# A helical minibinder against mitochondrial inner membrane protease subunit 2

A glutamate marked the middle of the site, where a greasy helix gave way to strands and loops. The target was mitochondrial inner membrane protease subunit 2 from Emiliania huxleyi, or possibly one domain of it.

Target sequence: MTQVLSLSERSKRFFLDVARWVPVVLAVQEYVGTVRQTEGRSMQPTMNSTRAWWRIGDLLLLDRWHARSYERGDVVELLSPCEVGDVLIKRVIGVEGDLVRPRCGDGSLVRVPRGHVWVEGDNGPLSHDSNAFGCVPAGLVQSRVAAKILPLSEAGAIECRPPPRDRVIPSRYPRAMRYGD

Starting binder, 75 residues: MKDLILFIILYFLAAIEIFIKLKKAIKEAKEEGLSKEETAIKLFLIVINVSNKYLTIFRVFRNEDVYEEWRKEHQ

Modelled complex:
């Protein structure tokens, strides 16, 4: 009797073991941080710098604990405003109150509204970012990219790359100290 | 209340998808002759990718009002 059902019992035990750990994994990913494979070329050369990486994208360490404390020049994970269900990895160029000069406009400055950010990919020509869809609500930012884990030869903290002074005119107060305008 | 119900639904869907993909991946790793370390990495990436998928769905639903506001601004 037990021998007839032994394979089915192993499958049930395996399923229960997996199910038991899923809530723990999800909680850690939601509140502390996770890893994510990135794909595409919008953040080259910072990420996915070689064409040989088409099969396996860089593995990134995402920090959700400090997700609300990003600054200009940080790389963040955000929910795509255009493609619901998609996730974007972009660099924060402008924060609430800043005036940003878009890459491909007529040179006019765009004011970042309250509760919004301006984000861009490091590989401008191949990046669909705020130059195309405008400022993004800050609530869509989900995590801060802390480090690249794989490939190991390139592992390390992601460089904070503040925008050039001619691209962004900062607001009068730092974002952390800002209260209404 | 709705967030809890949604989390429970997504939890069960994630567990089912992880189970199916892990069983398939173990079979594939045996057929390809992958080392113990290579198999562990393959299984780890499956768990993380499926978990990220369902957490993204959860986050989209929690930010439904933000998406509606953004659409109104960008008609």
């Amino acid at each position: 009797m037990t021998q007839v059902l032994s394979l089915s019992e192993r499958s049930k035990r395996f399923f229960l073991d997996v199910a038991r750990w899923v809530p723990v994994v999800l909680a850690v990913q939601e509140y502390v941080g996770t890893v994510r494979q990135t794909e595409g070329r919008s953040m080259q050369p910072t990420m996915n710098s070689t064409r040989a990486w088409w099969r396996i994208g860089d593995l990134l360490l995402l920090d959700r604990w400090h997700a609300r404390s990003y600054e200009r020049g940080d790389v963040v994970e955000l929910l795509s405003p255009c493609e619901v269900g998609d996730v974007l990895i972009k660099r924060v160029i402008g924060v609430e109150g800043d005036l940003v000069r878009p890459r491909c406009g007529d040179g006019s400055l765009v004011r970042v509204p309250r509760g919004h950010v301006w984000v861009e990919g490091d590989n401008g020509p191949l990046s669909h970012d705020s130059n195309a869809f405008g400022c993004v609500p800050a609530g869509l930012v989900q995590s801060r990219v802390a480090a690249k884990i794989l490939p190991l030869s390139e592992a390390g903290a992601i460089e904070c790359r503040p925008p050039p002074r001619d691209r962004v005119i900062p607001s009068r107060y730092p974002r952390a100290m800002r209260y209404g305008d | 209340m709705k967030d809890l119900i949604l989390f429970i639904i997504l939890y069960f869907l994630a567990a089912i998808e992880i189970f199916i993909k892990l069983k398939k991946a173990i079979k594939e790793a045996k057929e390809e002759g992958l080392s113990k370390e290579e198999t562990a990495i393959k299984l780890f990436l499956i768990v993380i990718n499926v978990s990220n998928k369902y957490l993204t769905i959860f986050r989209v639903f929690r930010n439904e009002d933000v998406y509606e506001e953004w659409r109104k601004e960008h008609q």

No binding was measured; every structure and outcome here came from a predictive model. Each step edited the binder and was compared with the baseline, the best design up to that point.

## The target helix and its glutamate

Bottom line on A15S/F58Y: improved predicted binding. In binder helix 1, the serine kept alanine's contact with target A19 and added target F15. In helix 2, the tyrosine only grazed target E30, as the phenylalanine had. Neither edit could be credited alone, and both entered the baseline.

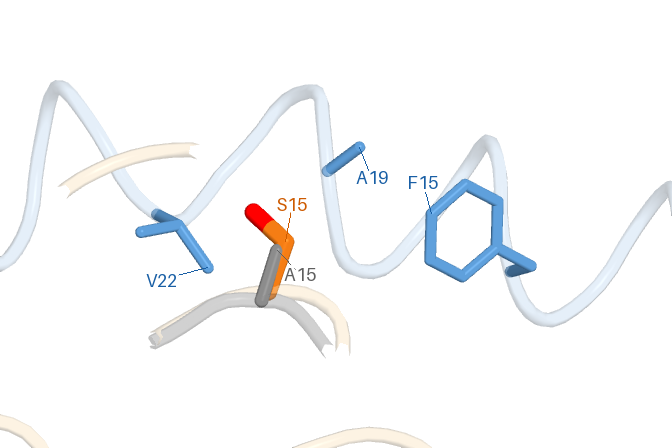
A15S near target F15, A19 and V22, with the old side chain gray, the new one orange and the target blue. Throughout, dashed lines are the polar contacts of just the one model drawn; only those that persist from model to model count as bonds in the text.

I16W/R59N was computed to bind better than the baseline, and both edits were kept. Tryptophan lay against target F15, as isoleucine had. Binder R59 had formed a salt bridge with target E30 and a hydrogen bond to the Q29 backbone, but sat beside the positive R64. Asparagine hydrogen-bonded to E30 and stayed against target Q142, plausibly relieving the repulsion.

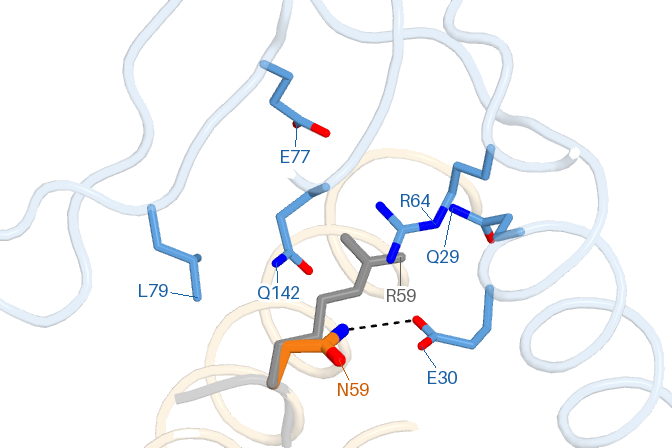
R59N among target Q29, E30, R64 and Q142.

Y11S probably improved binding, by the prediction, and joined the baseline. The tyrosine had covered target A19, V22 and P23 and hydrogen-bonded to the A19 backbone; serine touched only P23. However, binder F7, F12 and S15 gained contacts with target A27, F15 and V22, respectively. Removing the ring may have let helix 1 settle closer.

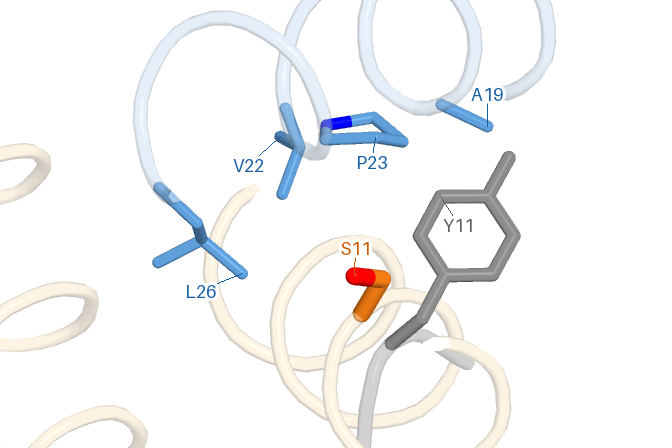
Y11S beside target A19, V22 and P23.

Variant A14W had sharply lower predicted affinity and was dropped. Alanine had scarcely reached target V22 and L26. Tryptophan pressed against both, while binder S15 lost target A19 and V22, and binder W16 lost target F15. The large ring seemed to wedge the helices apart.

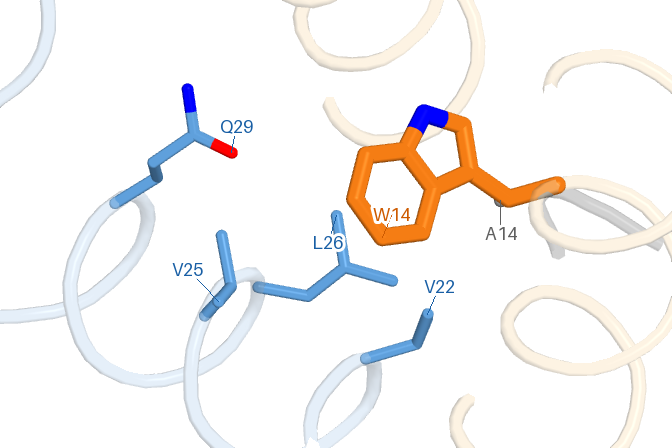
A14W facing target V22 and L26.

Bottom line on W16I: predicted binding was essentially unaffected, so W16 stayed. Either side chain covered target F15, although binder F12 lost that contact in the variant. This reversal suggested that R59N had supplied the earlier joint gain.

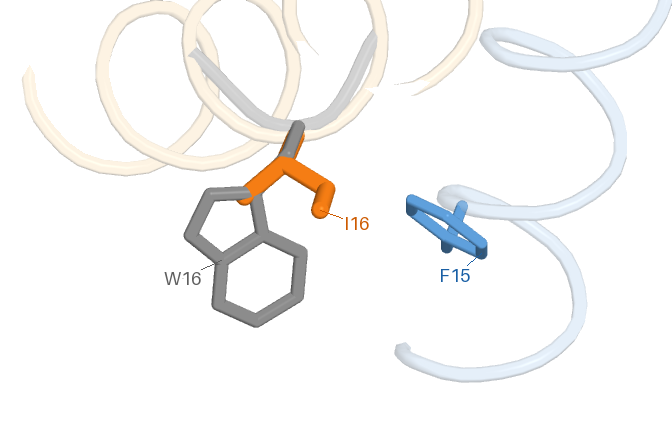
W16I against target F15.

## The loop edge and the center

E73V came out equivalent to the baseline in the model and was not kept. Near the end of helix 2, the glutamate had only brushed target H116, and valine found no lasting partner. The position appeared peripheral.

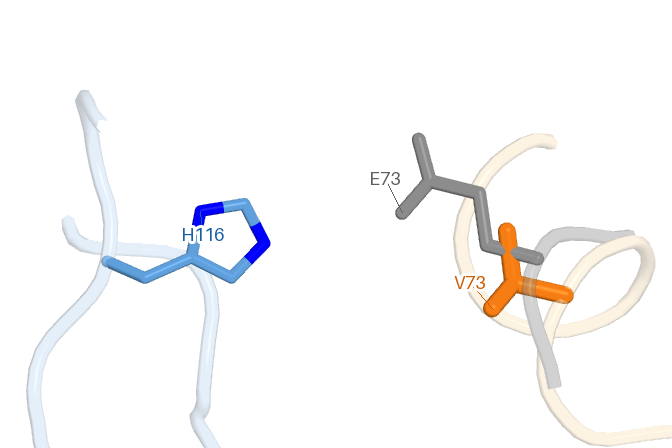
E73V near target H116.

L55Y was predicted to impair binding severely and was discarded. Leucine in helix 2 had nestled against target L26, Q29 and E30. Tyrosine gave up L26, reached target R64 and hydrogen-bonded to E30. Binder S51 lost its bond to target Q29, and binder F7 and S11 lost contacts too, suggesting that the ring disturbed both helices.

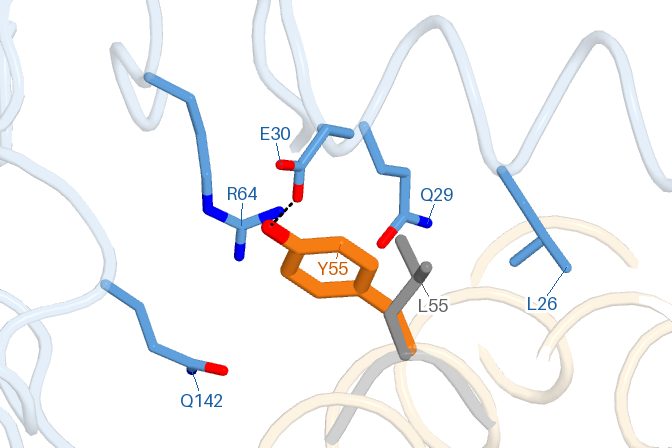
L55Y among target L26, Q29, E30 and R64.

## The helix face and the proline loops

Variant F19Q/L22K showed decreased modelled affinity and was set aside. Binder F19 had covered target S11, F14 and F15, while glutamine met F15 and V18. Binder L22 had rested on target F14, which lysine hardly reached. Polar side chains likely suited this aromatic patch poorly, though their effects were not separated.

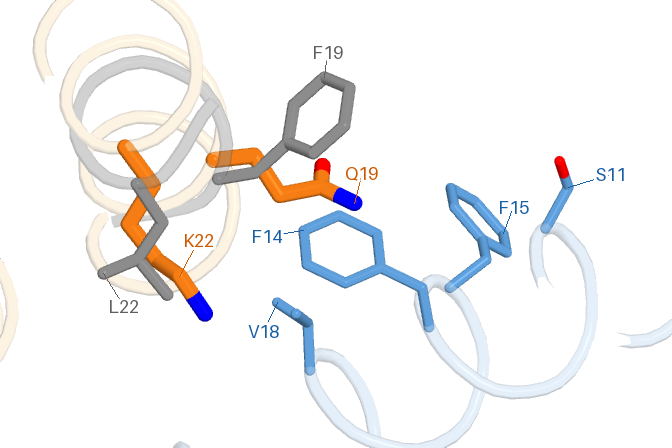
F19Q/L22K opposite target S11, F14, F15 and V18.

Bottom line on S11Y/S51L: much poorer predicted binding, so neither was kept. Tyrosine regained its old contacts, and those gained by binder F7, F12 and S15 disappeared. In helix 2, leucine traded serine's hydrogen bond with target Q29 for contact with V25 and L26. Both the restored bulk and the missing bond may have contributed.

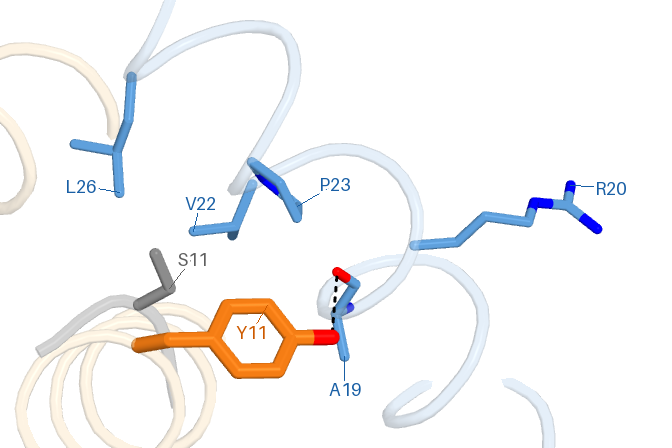
S11Y beside target A19, V22 and P23.

F19Q/Y67F was computed to be worse than the baseline and was dropped. Glutamine again left target S11 and F14. Phenylalanine kept tyrosine's contacts with target L79, P81, V84 and L140, but had no hydroxyl for the S80 backbone. F19Q was the likelier cause, having appeared in another weaker pair, but it was never tested alone.

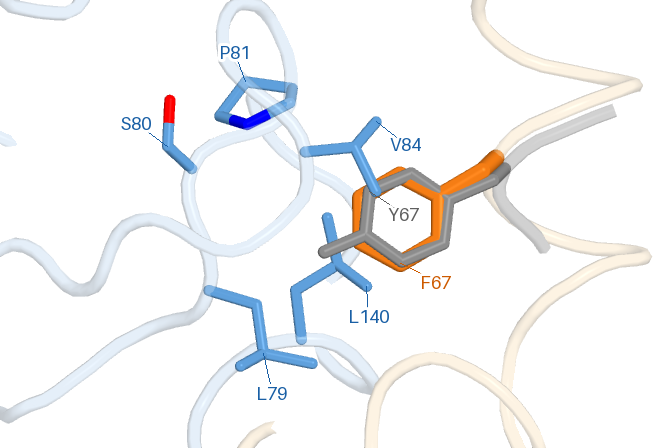
Y67F among target L79, S80, P81, V84 and L140.

F12N/Y58E probably impaired binding in the model, and the baseline stood. Asparagine lost phenylalanine's hold on target F15. Glutamate replaced a ring now resting on target E30 with a like charge. Either lost packing or repulsion could have explained the decline.

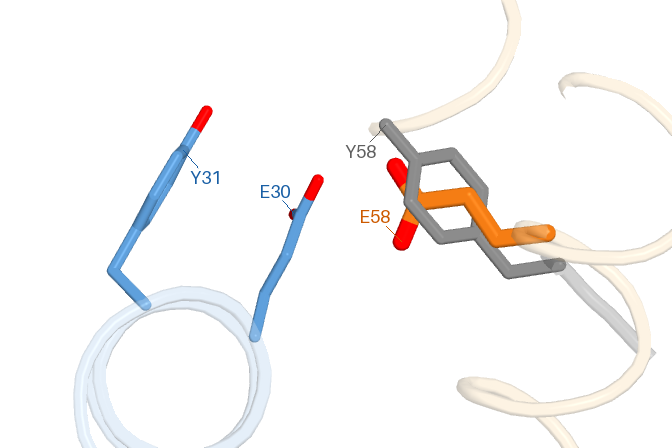
Y58E near target E30 and Y31.

Variant N63L/Y67L roughly matched the baseline in predicted affinity and was not adopted. At position 63, leucine touched target L140 as asparagine had. At 67, leucine kept only L140, losing the other packing and the S80 bond, while binder W70 gained target C82. The contacts did not explain why so much loss was tolerated.

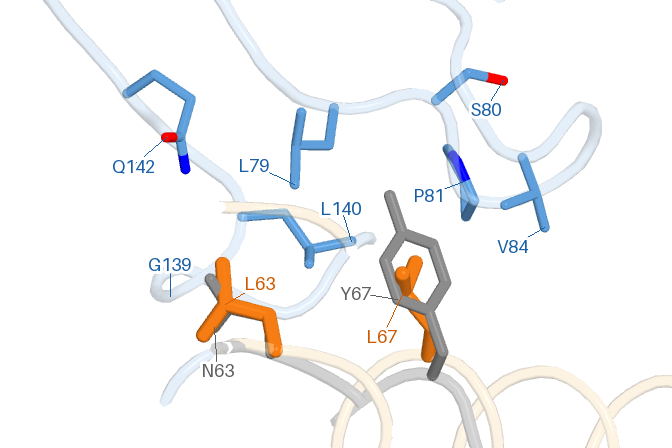
N63L/Y67L near target L79, P81, V84 and L140.

## The strands and their flanking surfaces

Bottom line on I48M/R62Y: little change in predicted binding, and the baseline was retained. Methionine in helix 2 kept isoleucine's contact with target V35 and added Q29. Tyrosine lost arginine's salt bridge with target E30 and found no replacement. That bridge may have been dispensable, or the edits may have offset each other.

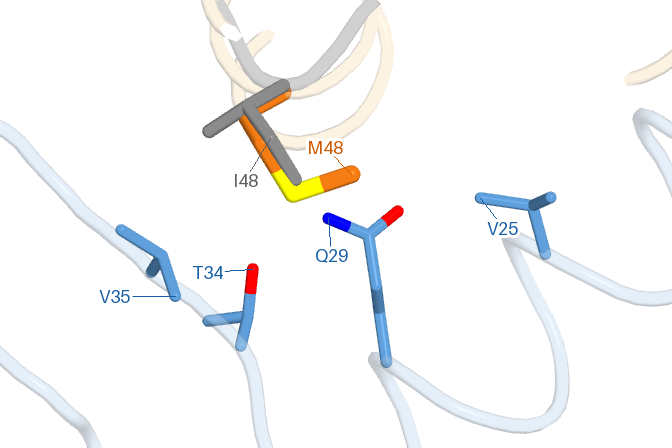
I48M beside target Q29 and V35.

S15L was modelled as worse than the baseline and was rejected. Leucine touched the same target residues as serine: F15, A19 and V22. However, binder F12 and W16 lost target F15, and binder I18 lost target V18. The extra volume apparently held its neighbors away.

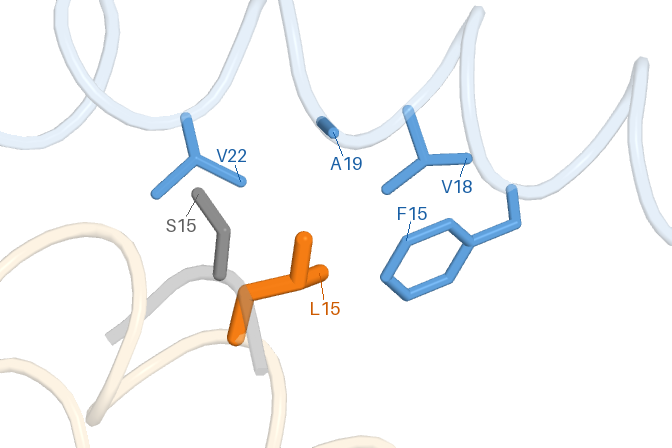
S15L against target F15, A19 and V22.

T56E/W70Y probably made little difference to predicted binding and was not kept. Glutamate turned threonine's hydrogen bond with target R36 into a salt bridge, still touching V87. Tyrosine kept tryptophan's contacts with target P81 and P137, lost packing on F133, and moved the backbone hydrogen bond from C135 to F133. The polar contacts seemed to be roughly even exchanges.

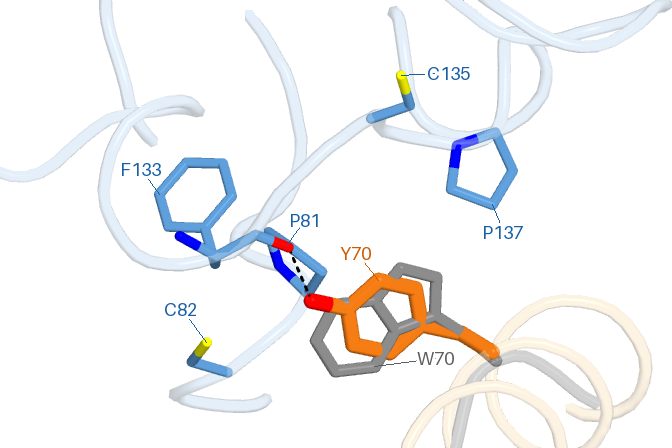
W70Y near target P81, F133, C135 and P137.

## What the target wanted

The best design carried Y11S/A15S/I16W/F58Y/R59N. It was predicted to bind far better than the start, with a confidently modelled interface.

Final binder: MKDLILFIILSFLASWEIFIKLKKAIKEAKEEGLSKEETAIKLFLIVINVSNKYLTIYNVFRNEDVYEEWRKEHQ

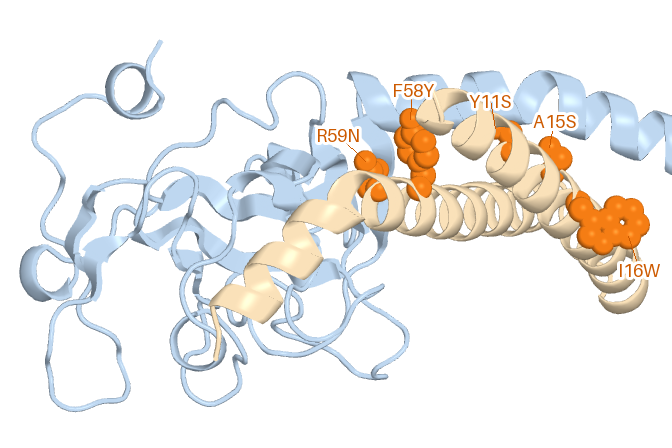
The final complex, with the target pale blue, the binder pale orange and the changed side chains as orange spheres.

Along the target helix, the predictions favored small side chains at binder positions 11, 14 and 15, where bulk appeared to displace neighbors. Around them, hydrophobic residues at 7, 12, 16, 19 and 22 covered target F14, F15 and L26. Polar replacements at 12, 19 and 22 fared worse, though only in paired edits.

At the center, the model preferred leucine over tyrosine at binder 55. It also appeared to favor a neutral hydrogen-bonding residue at 59, between target E30 and R64, and no negative charge at 58. Binder S51 and the unedited N52 supplied hydrogen bonds to target Q29.

Binder Y67 and W70 covered the proline loops but tolerated substitution in paired edits. Across the site, the predictions favored a close fit over added bulk, even when a larger side chain made more contacts of its own.